# Nanobody designs against a ribonuclease P protein

Target, the ribonuclease P protein component from Microbacteriaceae: MLAKANRITSADDYRVIVRRGAKVAGAHTVSYLRSRESGTDARFGFIVSKKVGTAVRRNLVRRRLKAVCHEALGDGVCDVDVVVRALPSASAADWNEIRAEVLNALERRRARASIDAASQKGE

Starting nanobody (VHH): QLQLVESGGGLVQAGGSLRLSCTASGSYAGMGWFRQGPGKEREFVAYIFASTGNTYYADSVKGRFTISRDNAKNTLYLQMNSLKSEDTAVYYCAANPRRSRSNELVWGKGTRVTVSS

Predicted starting complex, target first:
């Protein structure tokens, strides 16, 4: 379960992140990422529309996405806002495919940030 | 306090191969290699994520260097093939500690690689 500090709760934040965030599209999800100030927590939001399926299926997809983001917090992901949109195919998708897509988006962002920090420290 | 210990550096002729190792004392979210040549800025070489196994490479080493790991030994490897004089550098192991909540890397002391012509 994601703590309140790790949740995106503002409709304006959702809209801005989706509109202007860096986009990483996968087979079953689209992730939108916005950098936050250094030393801040990661925050996550989820978009699971009726196109994904029944309420039961949407709730399953939502729980799975929350679980992946909770795993990423345990790995130390920080300084980022992430909105994950589930595509209609997510309701029938393999769990490991969804997990891999979302973690890949977060890891790519973290790798770039770490590389940039290392370059700045070198000079 | 994650600690990283590199080994495997040395002198090698151009066109040769060398394998670097880095053993971590604890859990990491990702780990990789950077290098710094004489009078040059430190540059990224390769990186691997623990959770997914996804890898990243600098363009200058793609096709020649391979990053891999042995989870049982908590050890990262860099296989360097087709070495060039430009690859001469101190190679640093670096990692994102698990649960750090920071993008700052923890660094090893480095291992020197010299590629002779």
């Amino acid at each position: 379960m994601l703590a309140k500090a790790n949740r995106i709760t503002s409709a304006d934040d959702y809209r801005v992140i989706v509109r202007r965030g860096a986009k990483v599209a996968g087979a079953h999800t689209v992730s939108y990422l916005r950098s936050r100030e250094s030393g801040t927590d990661a925050r996550f939001g989820f978009i699971v529309s009726k196109k994904v399926g029944t309420a039961v299926r949407r709730n399953l997809v939502r729980r799975r996405l929350k679980a992946v983001c909770h795993e990423a917090l345990g790995d130390g992901v920080c300084d980022v806002d992430v909105v994950v949109r589930a595509l209609p195919s997510a309701s029938a998708a393999d769990w490991n495919e969804i997990r891999a897509e979302v973690l890949n988006a977060l890891e790519r962002r973290r790798a770039r940030a770490s590389i940039d920090a290392a370059s700045q420290k070198g000079e | 306090q994650l600690q990283l210990v590199e080994s495997g550096g040395g002198l090698v002729q151009a066109g040769g191969s060398l394998r670097l190792s880095c053993t971590a004392s604890g859990s990491y979210a990702g780990m990789g290699w950077f290098r710094q040549g004489p009078g040059k800025e430190r540059e990224f070489v390769a990186y691997i994520f623990a959770s997914t196994g996804n890898t990243y490479y600098a363009d200058s080493v793609k096709g020649r260097f391979t990053i891999s790991r042995d989870n049982a030994k908590n050890t990262l490897y860099l296989q360097m093939n087709s070495l060039k004089s430009e690859d001469t550098a101190v190679y640093y192991c670096a990692a994102n500690p698990r649960r750090s909540r920071s993008n700052e890397l923890v660094w090893g002391k480095g291992t020197r690689v010299t590629v002779s012509s």

The site centres on the target's C-terminal helix, from L103 to A118, where charged E107, R108 and R110 precede nonpolar A111 and I115. The starting binder covers this helix with framework and loop residues, while its CDR3 also reaches target G74 and D75.

All structures and binding effects here are computed, not measured. Numbering runs sequentially along each chain, with no antibody scheme. Each design is made from the best so far, called the template.

## 1. Y56M

Status of Y56M: predicted affinity improves over the starting design. Methionine lies against target R108 and A111, as tyrosine does. Binder Y47 gains contact with A111, while binder N54 loses its hydrogen bond to target E107. A flexible nonpolar chain may fit this helix face better than a ring. Y56M is carried forward.

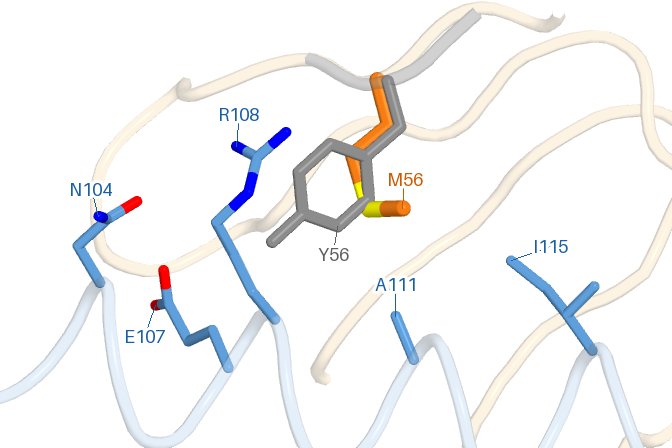
Y56M, with the old side chain gray, the new one orange, and target residues including R108 and A111 blue. These views use one predicted model apiece and draw its polar contacts as dashes; a bond that most other predictions lack is treated as absent in the text.

## 2. N96P

N96P leaves the binder's predicted hold on the target far looser than the template's. Proline still touches target R110 but cannot make asparagine's hydrogen bond to target S114. Binder A29 and S51 also lose target D75, suggesting that the constrained backbone disturbs neighbouring loops. N96 stays.

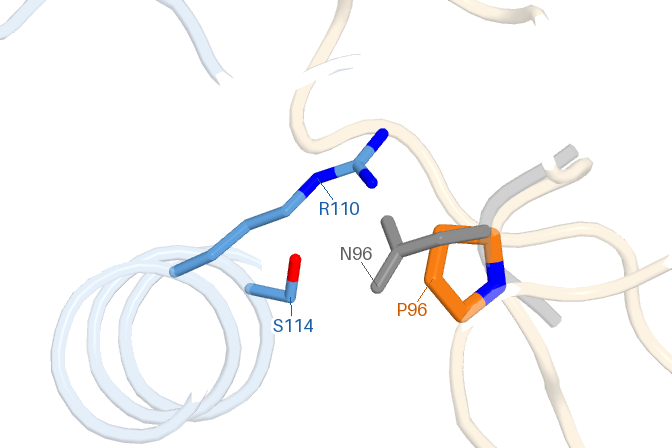
N96P beside target R110 and S114.

## 3. G30M/S51A

Predicted binding after G30M/S51A: improved. Glycine has no steady contact, whereas M30 rests on target R110 and A111, plausibly filling empty space. A51 gives up serine's hydrogen bond to target D75 but keeps its backbone bond to target R99. Binder Y47 gains a bond to target S114, and binder N54 regains target E107. The mutations' effects cannot be separated, and both enter the template.

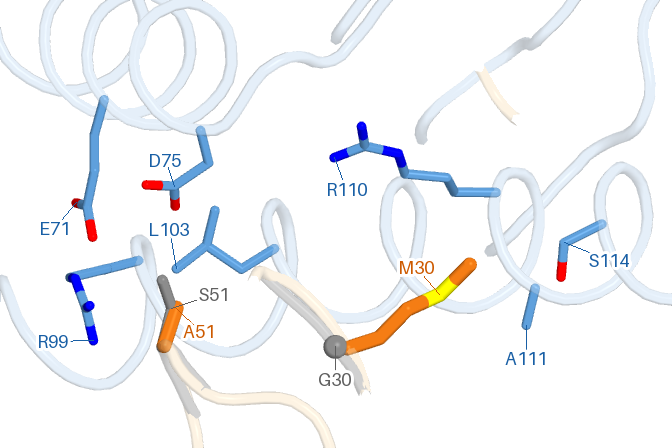
G30M and S51A with target D75, R99, R110 and A111.

## 4. M30N/M56Y

Status of M30N/M56Y: modelled affinity falls below the template's. Shorter, polar N30 only grazes target R110 and leaves A111. Y56 trades methionine's contact with target A111 for packing on R108 and a hydrogen bond to N104. Reduced nonpolar cover of A111 may explain the decline. Both methionines stay.

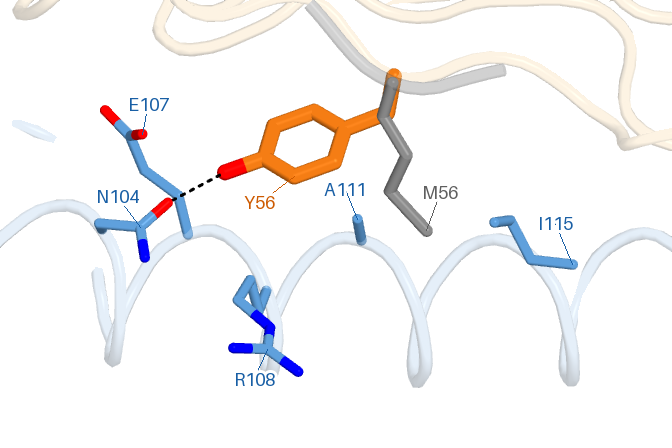
M56Y near target N104, R108 and A111.

## 5. L105Y

L105Y leaves the computed hold much looser than the template's. Tyrosine keeps leucine's contact with target S114 and extends to A118, but binder Y47 and N54 lose their hydrogen bonds to target S114 and E107. The ring may crowd the helix, although the contacts do not explain so large a drop. The mutation is set aside.

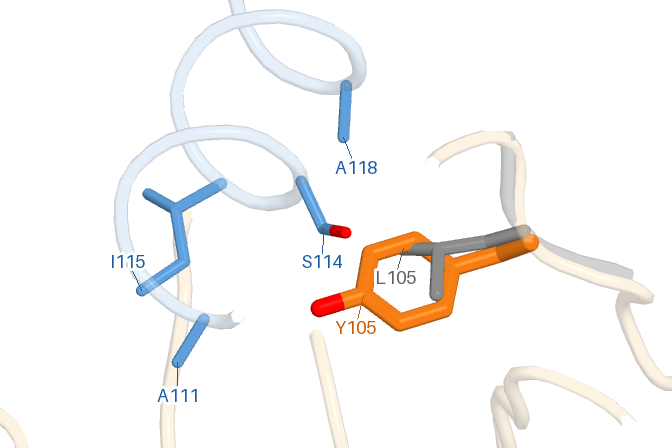
L105Y beside target S114, I115 and A118.

## 6. M30V/F49L

Expected binding after M30V/F49L: greatly reduced. V30 touches target A111 but no longer R110, while L49 keeps target E107 and exchanges A111 for R108. Binder T52 also loses its packing on target L103 and its bond to E107. Both replacements are nonpolar, so reach and shape probably matter too. Neither is kept.

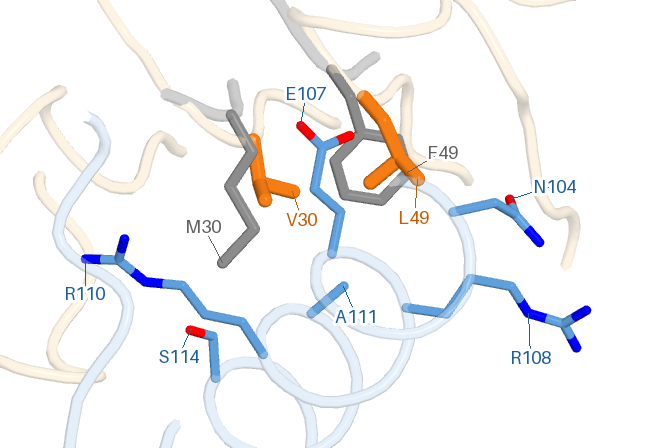
M30V and F49L among target E107, R108, R110 and A111.

## 7. T52H/L105Y

Status of T52H/L105Y: predicted affinity is far below the template's. H52 retains target L103 but loses threonine's packing and hydrogen bond with E107. Y105 again spans target S114 and A118. Because L105Y is costly alone, the histidine's share is unclear. The template stands.

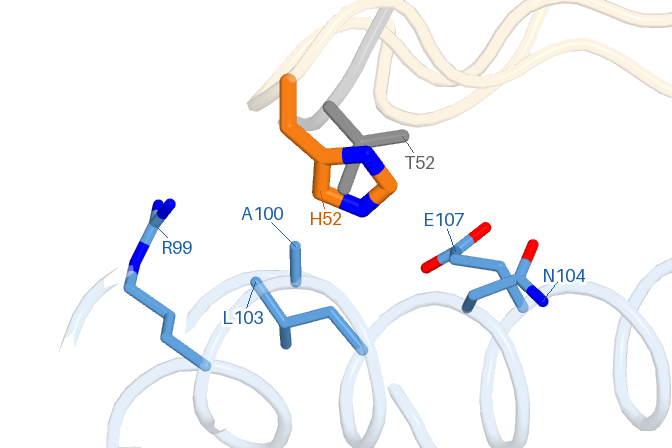
T52H near target L103, N104 and E107.

## 8. F49Y/A51V

F49Y/A51V loosens the modelled hold relative to the template. Y49 adds a hydrogen bond to the backbone of target E107 but leaves A111. V51 loses the backbone bond to target R99 and only brushes its surroundings, and binder M30 slips off target R110. The added bulk may unsettle the packing. Both mutations are dropped.

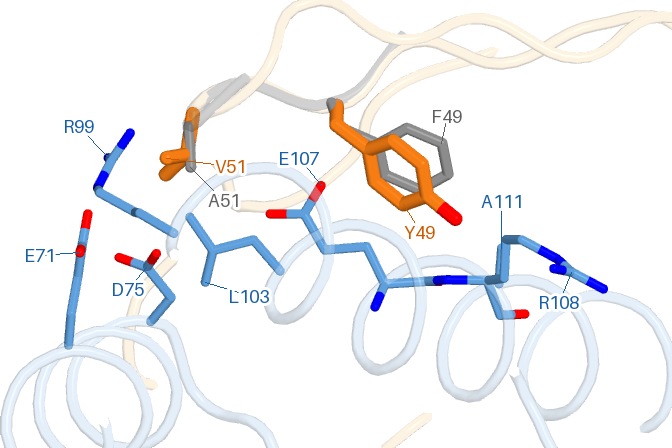
F49Y and A51V with target D75, R99, E107 and A111.

## 9. R99G/L105N

Predicted binding after R99G/L105N: improved. Binder R99 bonds to target D75 backbone to backbone, an interaction glycine preserves. N105 only skims target S114, on which leucine packs. Binder S100 and N103 gain hydrogen bonds to target R110 and S114 respectively, while binder Y47 loses its bond to S114. Glycine's flexibility may help CDR3 settle, but either mutation could be responsible. Both join the template.

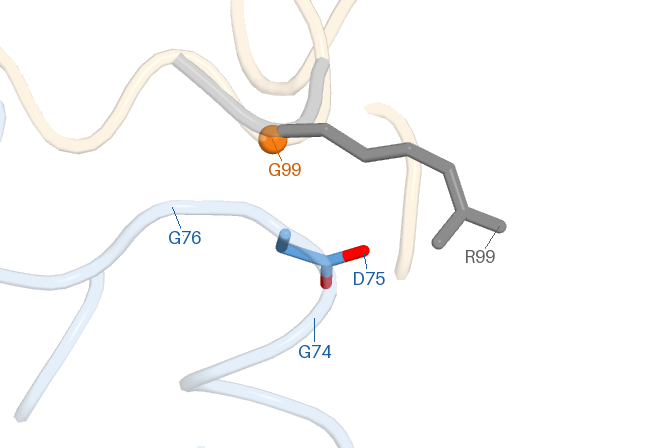
Binder R99G beside target G74, D75 and G76.

## 10. T52K/N96F

Status of T52K/N96F: computed affinity is diminished versus the template. K52 contacts target A100 in place of L103 and E107. F96 lies against target R110 and S114 but cannot keep asparagine's hydrogen bond to R110. Binder N54 and G99 lose bonds too, and the new packing apparently fails to compensate. The pair is discarded.

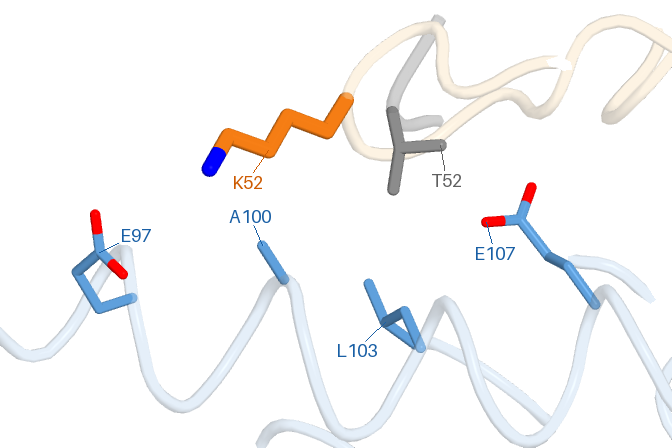
T52K with target A100, L103 and E107.

## 11. P97A/R101Q

P97A/R101Q leaves the predicted hold about as it is in the template. Binder position 97 makes only glancing contact either way. Q101 stays against target G76, replacing a backbone bond there with a bond to the backbone of target L73. The exchange appears roughly even, and the template is unchanged.

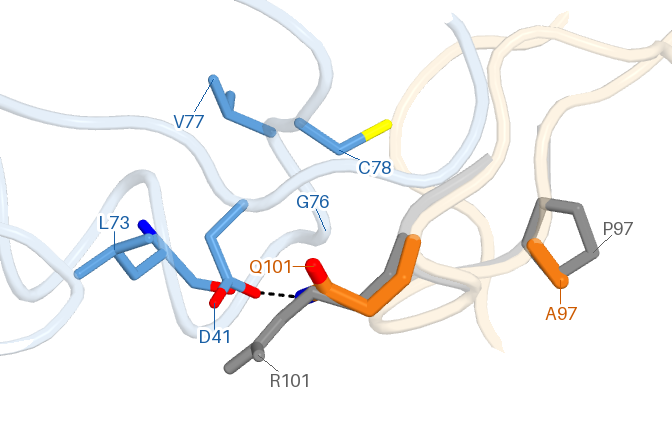
P97A and R101Q with target D41, L73, G76 and C78.

## 12. T52H/S102D

Modelled binding after T52H/S102D: sharply reduced. H52 keeps threonine's contacts this time, and D102 forms salt bridges with target R109 and R110 in place of a backbone bond to R110. However, binder N54 loses its bond to target E107, and binder N103 leaves target A113. Those losses do not clearly account for the size of the drop. Neither mutation is retained.

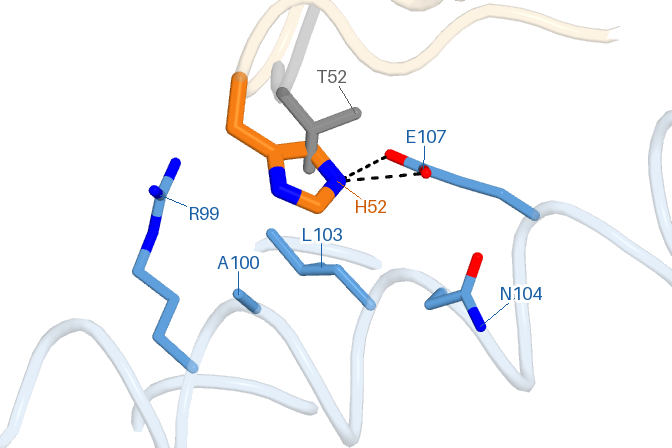
T52H beside target A100, L103 and E107.

## 13. T55L/R98E

Status of T55L/R98E: expected affinity drops far below the template's. Binder position 55 has little target contact before or after. R98, however, forms a salt bridge with target D75, and glutamate puts two negative charges together there. Repulsion is the likelier cause, though R98E is not tested alone. The template stands.

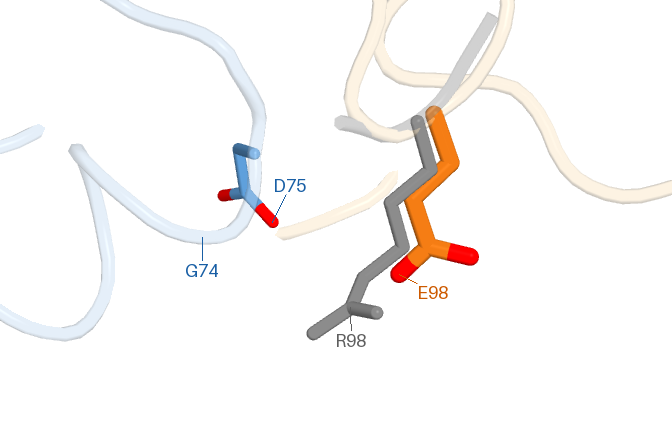
R98E next to target G74 and D75.

## 14. F49N/S102M

F49N/S102M leaves the predicted hold far looser than the template's. In the template, F49 covers target E107 and A111, and the backbone of S102 bonds to target R110. The variant cannot be placed reliably on the target, so loss of aromatic packing is only a possible explanation. It goes no further.

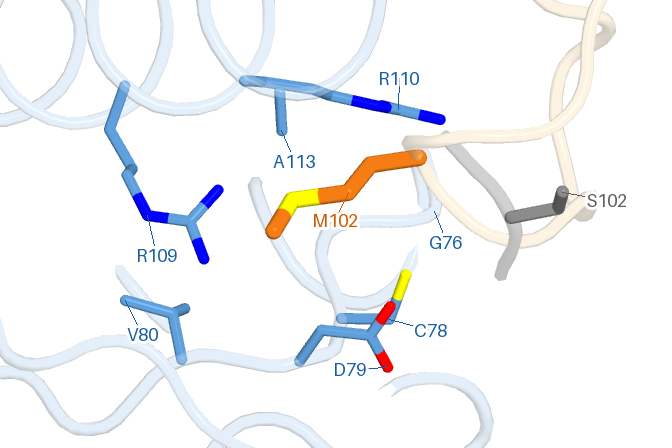
S102M, overlaid on the template's pose, near target C78, D79, R109 and R110.

## 15. T52N/G99H

Computed binding after T52N/G99H: reduced. N52 keeps a hydrogen bond to target E107 but lacks threonine's packing on L103 and E107. H99 loses the backbone bond to target D75, and neighbouring binder S100 loses its bond to target R110. Lost packing, a shifted loop or both could be responsible. T52 and G99 stay.

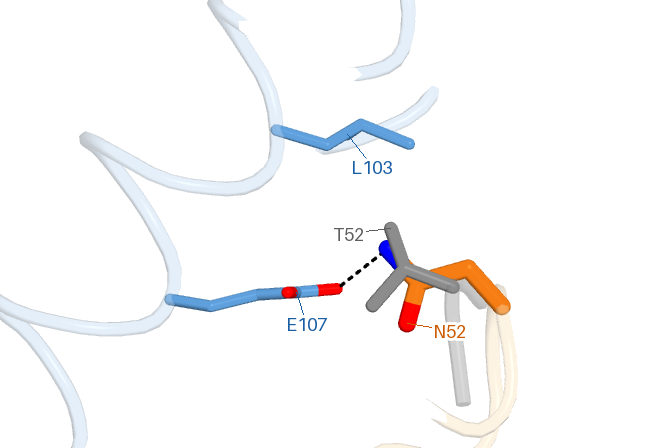
T52N with target L103 and E107.

## 16. T52A/G99D

Status of T52A/G99D: predicted affinity is greatly diminished versus the template. A52 has no hydroxyl to offer target E107 and touches only target A100. D99 loses the backbone bond to target D75, perhaps because an acid is disfavoured beside another acid. Neither mutation is carried forward.

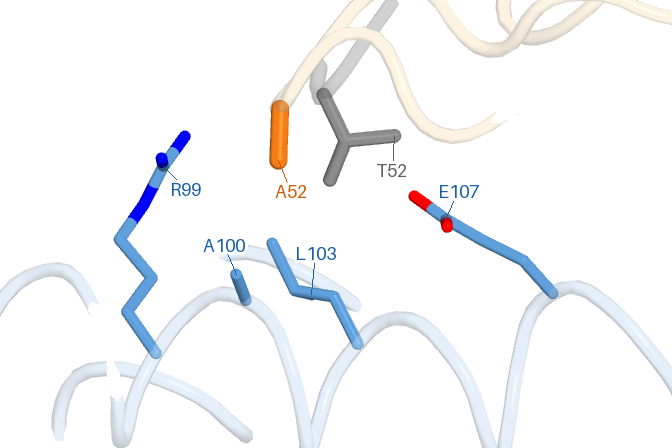
T52A near target A100, L103 and E107.

## The best design

Design 9, carrying G30M/S51A/Y56M/R99G/L105N, is the best overall. It is predicted to bind far better than the starting nanobody, and its interface is modelled with confidence.

Final sequence: QLQLVESGGGLVQAGGSLRLSCTASGSYAMMGWFRQGPGKEREFVAYIFAATGNTMYADSVKGRFTISRDNAKNTLYLQMNSLKSEDTAVYYCAANPRGSRSNENVWGKGTRVTVSS

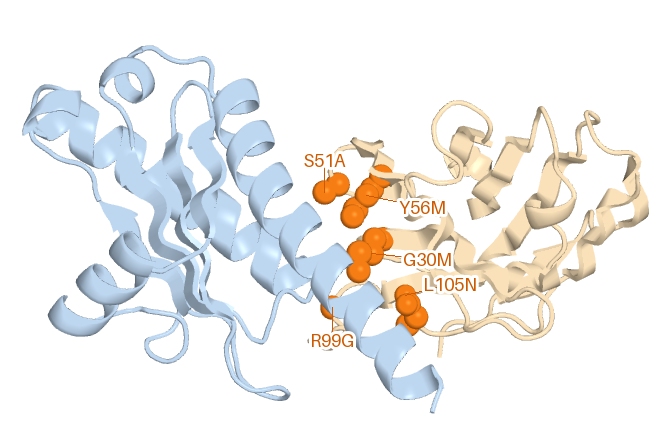
The final complex, with the target pale blue, the binder pale orange, and side chains that differ from the start as orange spheres.

## What this target wants from a binder

The predictions favor nonpolar cover along the target helix. Binder M30, Y47, F49 and M56 surround target A111, while binder F34, F44 and W107 cover target I115 and A118. Flexible methionines suit positions 30 and 56, though only Y56M is tested alone, and phenylalanine suits 49.

The favored polar contacts run from binder T52 and N54 to target E107, and from binder N96, S100 and the S102 backbone to target R110. Threonine at 52 combines a hydrogen bond with packing on target L103, and every design replacing it fares worse, always with a second mutation present. Near target D75, the models favor a positive side chain at binder 98 and a backbone bond from 99, for which glycine suffices. Binder 97 and 101 appear more tolerant.

The clearest changes to avoid are proline at binder 96 and tyrosine at 105. Paired mutations also argue against acids at 98 or 99 and shorter side chains at 30 or 49. An added salt bridge or aromatic contact does not ensure better predicted binding when existing contacts are lost along with it.